Side-chain swaps in a minibinder against Rickettsia typhi UDP-N-acetylenolpyruvoylglucosamine reductase

The target is the FAD-binding PCMH-type domain of UDP-N-acetylenolpyruvoylglucosamine reductase, a cell wall biosynthesis enzyme, from Rickettsia typhi.

Target sequence: KVGGNAEIFFKPFDSADLKSFLIQNNKKLPITTFGSGSNIIIRDGGIEGVVIKLGKNFNNIEFLDNHLIVGSSCLNYNLAKFCQANAISGFEFLVGIPGTIGGGVVMNAGAYGSAFQDIIVQIEALDFLGNFLTFTNKEIGFKYRGNNLPKDLILLKAIFKANKG

The site includes a hydrophobic strand (I8, F9, F10), a helix bearing D17, S20, F21, Q24 and N25, and loop residues such as E7, F13, K28 and L29.

The starting binder has 64 residues: MSRKEVIIELLDFIFERAKERGFKKIRVAIDGKPKEVDLKEKDKILKELKDAKKIKPSLDEKIE

Modelled complex:
């Protein structure tokens, strides 16, 4: 149940701001998260507790040391276009997947014979108590349109292997 | 602590961190209606929320 009014609607400035809020909340109010963009389904009615919206500071793309470091709110399409512009192969399938990187990870989204499990190295997240966590590809436990991640995570970024041609 | 008191405490925390980061104003939603709040006036807004009969504040964006 997403959209409408919440008791608190919070758009953190960055991961540090988000961590500080999570520590202060200390699970006193329930948390619902969504990114900015097309993966958000907004419903009528109220939402108990805190809704957290990950904005533009969570959609960056950085290419470093043959890895792409991508914010969870980045659109799949935008990453595909970035890779095309920089001659990075293996990400073309993303043009066929609507939504954000975070959504793609959660769903192990795929198209044209490729899926997120094929390109992910690891993800970075916060739990609802403000602990930073990382999960390798193996630890994510990708399966067909799913994963074995713990509940109650806020995905922050995904790290992909990248081959520049 | 009551649920209202928890909400007020969390809003105060958010407002203070915004002030520390140099924001002058922040946009909140009170009872689903957006409002721009001068952070110099945060205690006034928190008092309004404490005195309100029905409270559903939403705080969704930081602004300059």
């Amino acid at each position: 149940k997403v959209g409408g009014n919440a008791e608190i609607f919070f758009k953190p400035f960055d991961s540090a701001d988000l961590k500080s809020f999570l520590i202060q909340n200390n699970k006193k109010l329930p948390i619902t998260t969504f990114g900015s963009g097309s993966n958000i389904i907004i419903r009528d009615g109220g939402i108990e507790g805190v809704v957290i919206k990950l904005g533009k500071n969570f959609n960056n793309i950085e290419f470093l040391d043959n890895h792409l470091i991508v914010g969870s709110s980045c659109l799949n399409y935008n990453l595909a276009k970035f890779c095309q512009a920089n001659a990075i192969s293996g990400f073309e399938f993303l043009v066929g997947i609507p939504g954000t990187i975070g959504g793609g990870v959660v769903m192990n989204a795929g198209a044209y014979g490729s899926a997120f499990q094929d390109i992910i190295v690891q993800i970075e997240a916060l739990d609802f108590l403000g602990n930073f966590l990382t999960f390798t590809n193996k630890e994510i436990g990708f399966k067909y349109r799913g994963n074995n991640l713990p509940k109650d995570l806020i995905l922050l970024k995904a790290i992909f292997k990248a081959n520049k041609g | 602590m009551s649920r209202k008191e928890v909400i007020i405490e969390l809003l105060d925390f958010i407002f203070e961190r915004a002030k520390e980061r140099g924001f002058k104003k922040i946009r909140v939603a009170i009872d689903g209606k957006p409002k721009e709040v001068d952070l110099k006036e945060k205690d006034k807004i928190l008092k309004e929320l404490k005195d309100a009969k029905k409270i559903k504040p939403s705080l969704d964006e930081k602004i300059e």

Its first helix lies across the site, with I7, L10, L11 and I14 making hydrophobic contacts and R3, E9, R17 and R21 forming salt bridges. All structures and effects described here are computed predictions, not measurements. Each step applies swaps to the current lead, the best design so far.

Step 1. R3N/K56Y is predicted to be damaging. Binder R3 lies against target E7 and L29 and forms a salt bridge with E7, which a short, neutral asparagine cannot do. Binder K56 has no stable contact to lose. The variant cannot be placed reliably, so blaming the missing charge is only an inference.

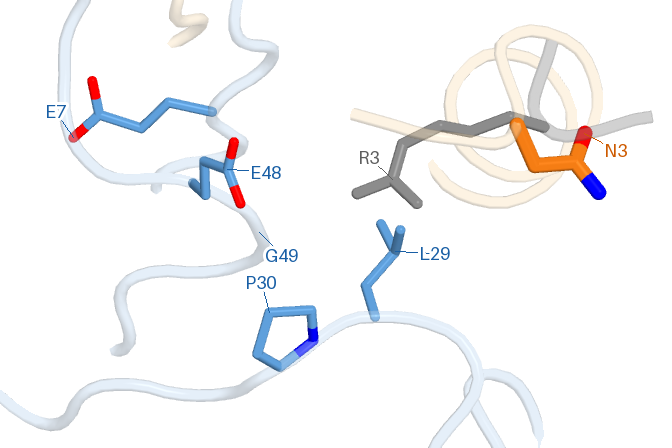
R3N, with the old side chain in gray, the new one in orange, and target E7, L29 and E48 in blue. Dashes in these pictures mark polar contacts in a single prediction; a bond that most other predictions lack is treated as absent in the text.

Step 2. With I7T/R21M, predicted affinity falls. Binder I7 rests on target E7 and I8, while R21 meets target F13 and pairs with D14 and D17. The swaps remove hydrophobic surface and a charge together, and the modelled pose is too uncertain to show which matters.

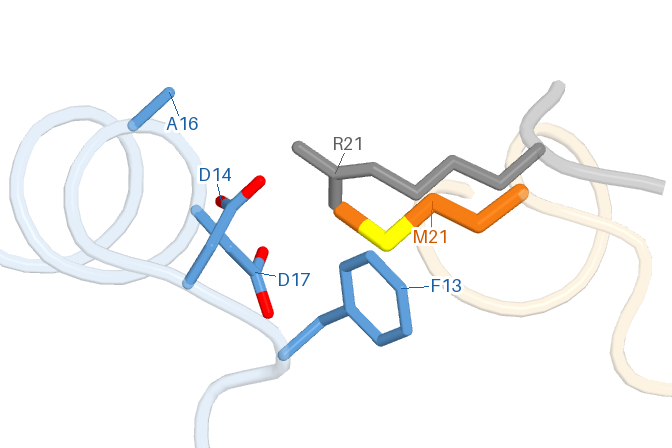
R21M beside target F13, D14 and D17.

Step 3. V6W/R21I gives a predicted loss. Tryptophan may be too bulky where binder V6 meets target K28 and L29, and isoleucine cannot keep the salt bridges of R21. Without a dependable pose, the cause stays open.

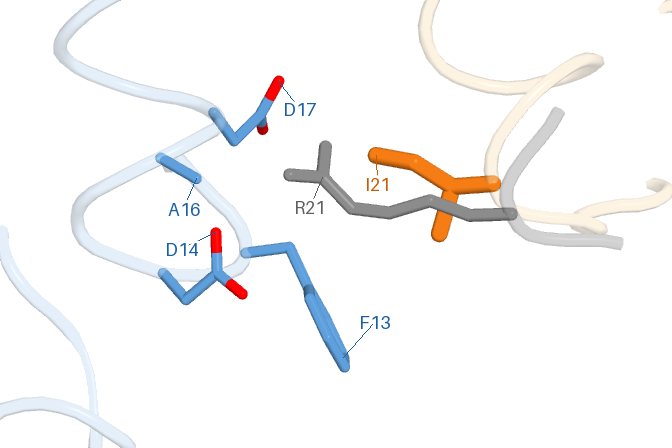
R21I near target F13, D14 and D17.

Step 4. I7K/L59Y is predicted to be neutral and is not kept. Binder K7 still contacts target I8, presumably through its hydrocarbon stem, and Y59 hydrogen bonds to the backbone of target K11, where L59 only grazed F9. The binder shifts, gaining contacts with target G4, N5 and F10 but losing salt bridges to K28 and D14. These changes may cancel.

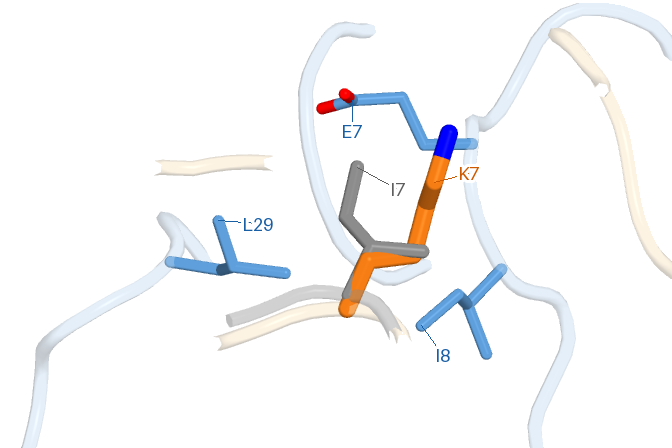
I7K with target E7, I8 and L29.

Step 5. For L10E/G32N, predicted affinity falls steeply. Binder L10 sits among target I8, F21, Q24, N25 and L29, whereas the loop residue G32 only brushes target N5. Burying a carboxylate among nonpolar side chains is costly and is the likeliest explanation, though the swaps are not separated and the new pose is unreliable.

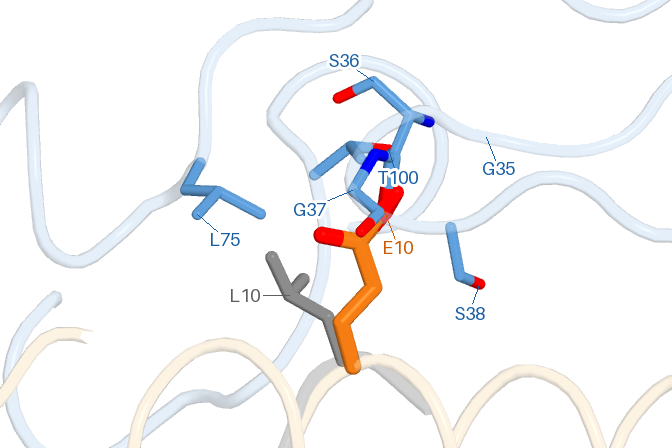
L10E, with the old binder overlaid on the new pose, near target S36, S38, L75 and T100.

Step 6. V6I/D31Q is predicted to be tolerated, with no advantage. Binder I6, one carbon larger than valine, keeps the contacts with target K28 and L29, and Q31 gives up a faint touch on target N5. Binder K56 gains a salt bridge to target E48 to no evident benefit. The starting design remains the current lead.

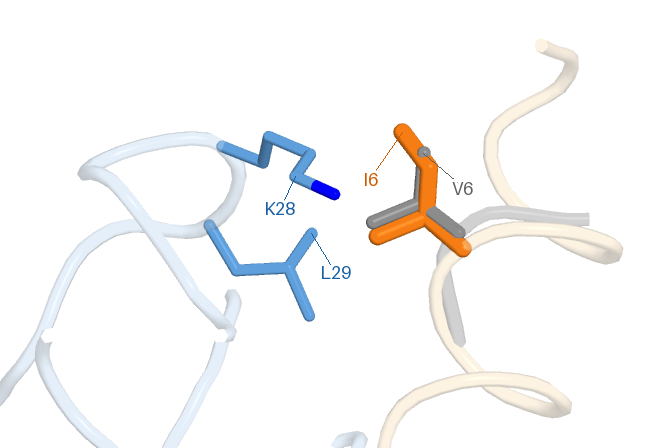
V6I against target K28 and L29.

Step 7. R17K/E61D is predicted to be deleterious. Binder R17 forms a salt bridge with target D17, and binder E61 has no persistent partner. Both swaps preserve charge and no trustworthy pose emerges, so the contacts do not explain the loss.

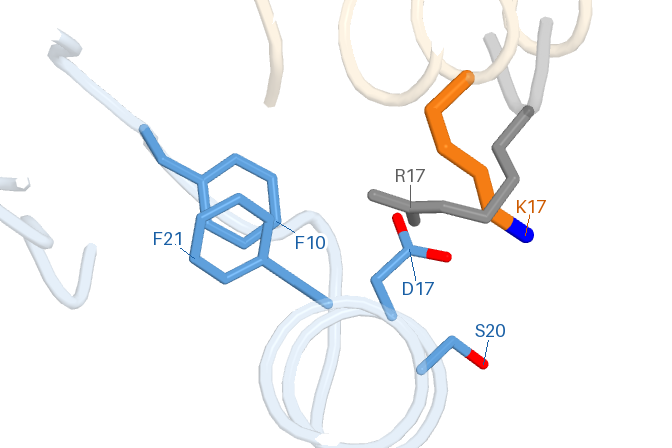
R17K among target F10, D17, S20 and F21.

Step 8. G32L/K62R lowers predicted affinity. Binder G32 hardly reaches target N5, and K62 makes no lasting contact. Glycine permits loop shapes that leucine disfavors, so the cost could lie in the binder's own fold, but the pose is too doubtful to tell.

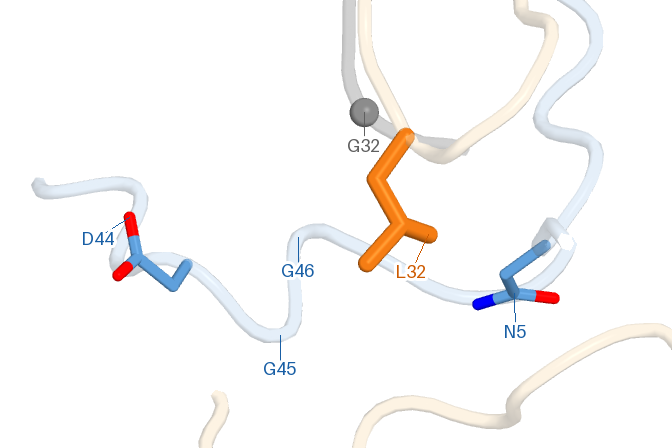
G32L, with the old binder superimposed on the new pose, near target N5, D44 and G45.

Step 9. R17K/D31N leaves predicted affinity about level and is not carried forward. Binder K17 only skims target D17, and N31 has no regular contact. As the pose moves, binder R3 loses its salt bridge to target E7, while S2 and K4 settle against target V2. Lysine at 17 can thus be accommodated, which cautions against blaming it alone for step 7.

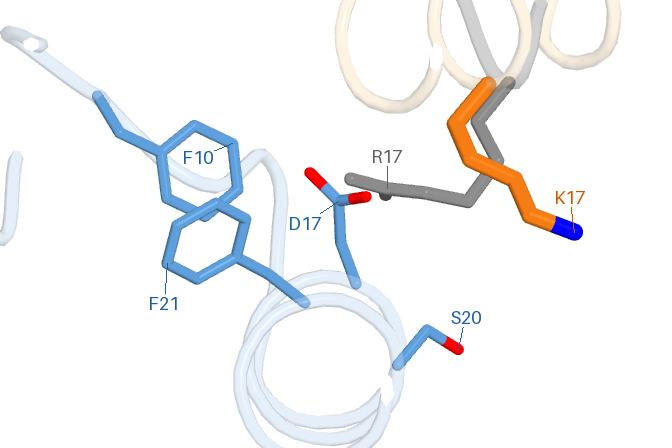
R17K alongside target F10, D17, S20 and F21.

Step 10. V6I/P57I brings a large predicted gain and becomes the current lead. Binder I6 keeps the contacts with target K28 and L29. In the binder's third strand, P57 only brushed target A6, E7 and I8, but I57 lies on F10 and makes backbone hydrogen bonds with F9 and K11. The pose shifts, and binder I55 also pairs with the backbone of target E7 and F9. Proline lacks an amide hydrogen, so replacing it plausibly lets the two strands pair. The neutral result with V6I in step 6 supports this reading, although P57I is never tested alone.

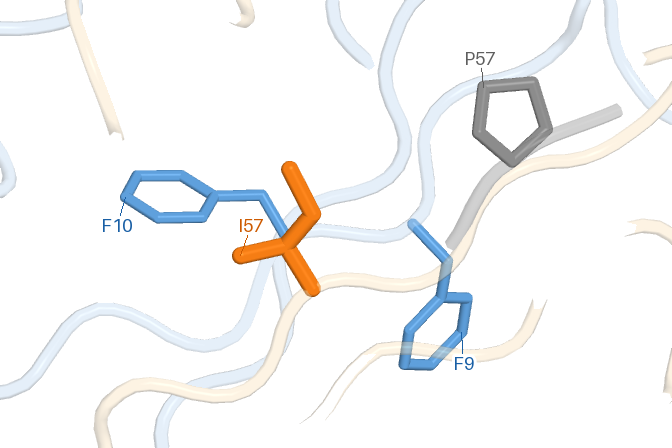
P57I, with the old binder overlaid on the new pose, beside target F9 and F10.

Step 11. I6M/K56W is predicted to be damaging. Binder M6 still meets target K28 and L29, and W56 keeps the lysine's contact with target F9 while adding K11. Binder L59 leaves target P12, but other contacts appear, so the interface offers no clear explanation.

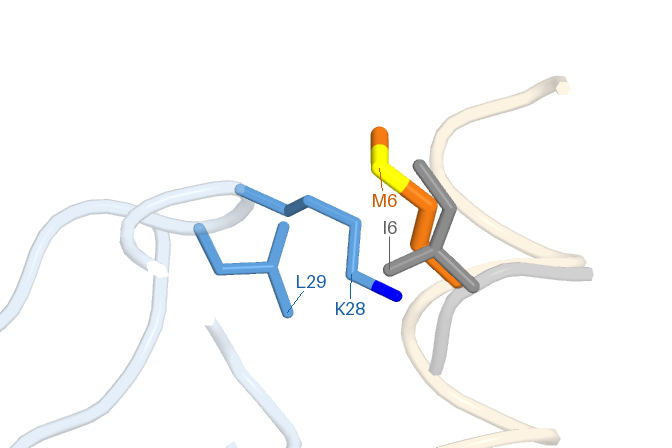
I6M next to target K28 and L29.

Step 12. Predicted affinity falls with R3T/A52I. Binder T3 trades the arginine's contact with target L29 for a hydrogen bond to E48, and I52 scarcely reaches target A6. Elsewhere, hydrogen bonds to target S20 and N57 disappear. Together with step 1, this suggests that a long side chain suits position 3, though each variant carries a second swap.

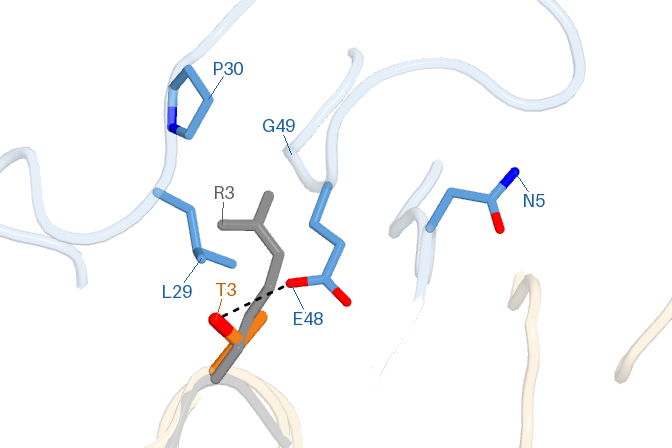
R3T near target L29, P30 and E48.

Step 13. R21M/I57F is predicted to be strongly deleterious. Binder M21 lies against target F13 and D17 without the arginine's salt bridges. Binder F57 loses the isoleucine's contact with target F10, and its backbone partners change from F9 and K11 to E7 and I8. The binder shifts and I55 loses its backbone bonds. The aromatic ring may fit poorly at the strand junction, but this step alone cannot divide the blame.

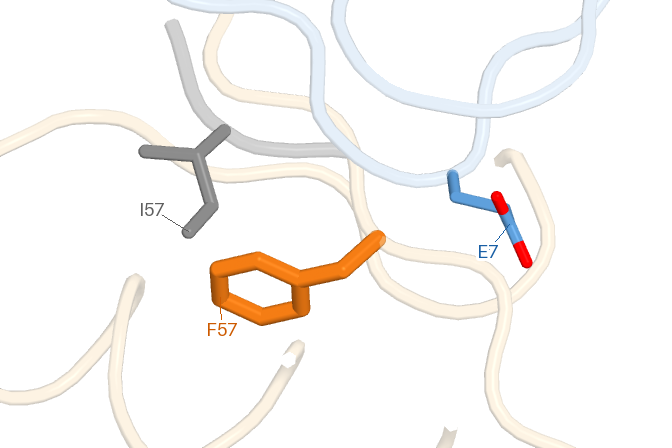
I57F, with the old binder superimposed on the new pose, beside target E7.

Step 14. F13H/D60E is predicted to be advantageous, and both swaps join the current lead. Binder H13 keeps the phenylalanine's packing against target S20 and Q24 and adds hydrogen bonds to both, so a polar ring seems to suit this polar patch. Binder E60 retains the salt bridge to target K11 and, being longer, also hydrogen bonds to the backbone of target K56. Either swap could supply the gain.

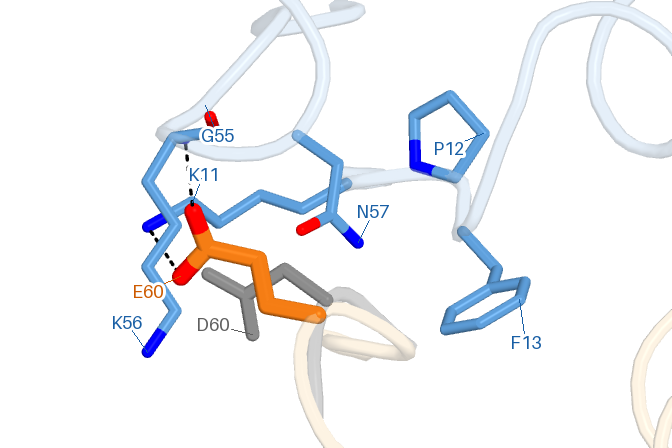
D60E with target K11, K56 and N57.

Step 15. R17N/E61Q produces a predicted loss. Binder N17 exchanges a salt bridge with target D17 for a hydrogen bond to S20. Binder Q61 exchanges one with target K56 for hydrogen bonds to target D17 and the F13 backbone. Salt bridges to target E7 and K11 also vanish, and the new contacts apparently fail to compensate.

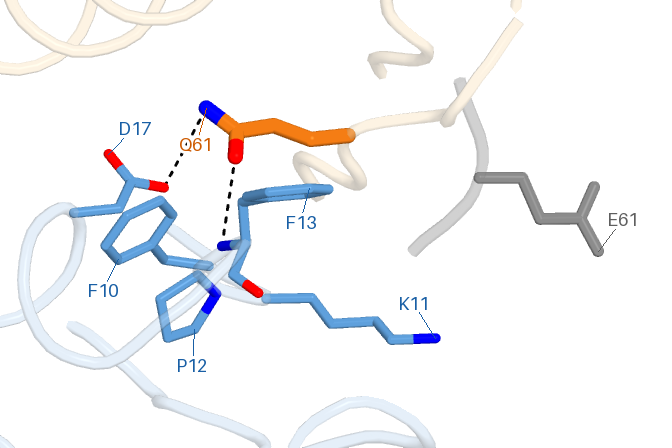
E61Q, with the old binder overlaid on the new pose, near target K11, F13 and D17.

Step 16. With R21M/E64R, predicted affinity rises slightly, and both swaps are kept. Binder M21 gives up the salt bridges to target D14 and D17 and rests on target F13, a suitable partner for a flexible, nonpolar side chain. Binder R64 grazes the same ring, where E64 had no stable contact, and E60 loses its salt bridge to target K11. Neither swap is isolated, but the result suggests that the losses in steps 2 and 13 owe much to the accompanying swaps or the different backgrounds.

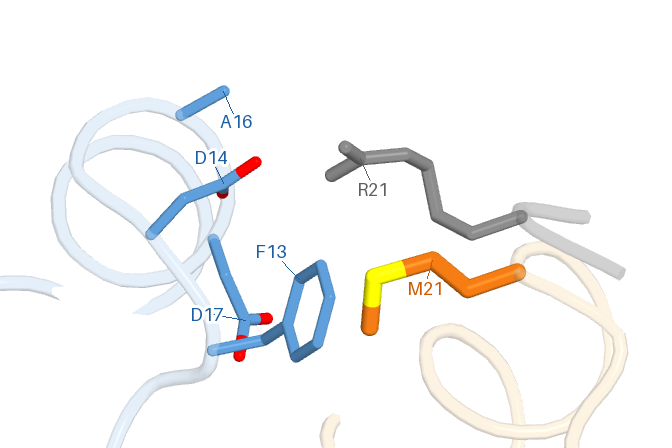
R21M with target F13, D14 and D17.

The best design overall carries V6I/F13H/R21M/P57I/D60E/E64R: MSRKEIIIELLDHIFERAKEMGFKKIRVAIDGKPKEVDLKEKDKILKELKDAKKIKISLEEKIR

Its predicted affinity is far above that of the start, and its interface is modelled with confidence. The strand pairing differs from that in step 10: binder I57 now bonds to the backbone of target E7 and F9 and lies against I8, while binder L59 also pairs with F9.

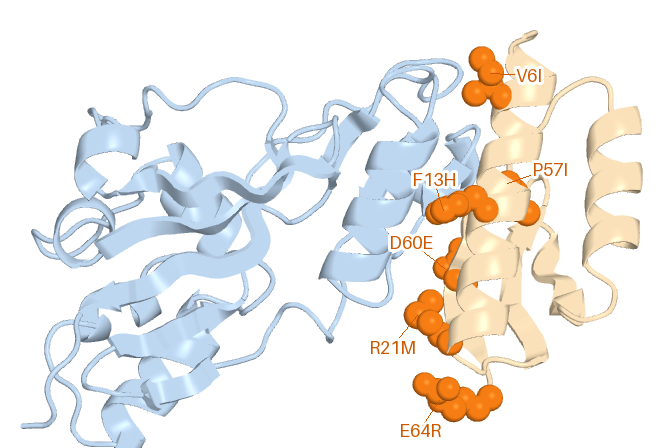
The final complex, with the target in pale blue, the binder in pale orange and side chains that differ from the start as orange spheres.

Against this target, the predictions favor a helix with a hydrophobic center beside a strand that can pair with the target's backbone around F9. Binder L10 anchors the helix, with I7, L11 and I14 helping to cover target I8, F10 and F21. On the strand, the favored design has isoleucine at 57, supported by S58 and L59 at target F9 and by K62 at target K11.

Around this center, the predictions favor valine or isoleucine at binder position 6, a ring capable of hydrogen bonding at 13 (tested only together with E60), and nonpolar surface at 21 and 23 against target F13. Binder R3, E9 and R17 complement the charges of target E7, K28 and D17, whereas the charge at 21 appears dispensable. Since the swaps come in pairs, the warnings are inferences: avoid a charge at 10, proline or a bulky ring at 57, larger side chains at 6, and short neutral residues at 3 and 17.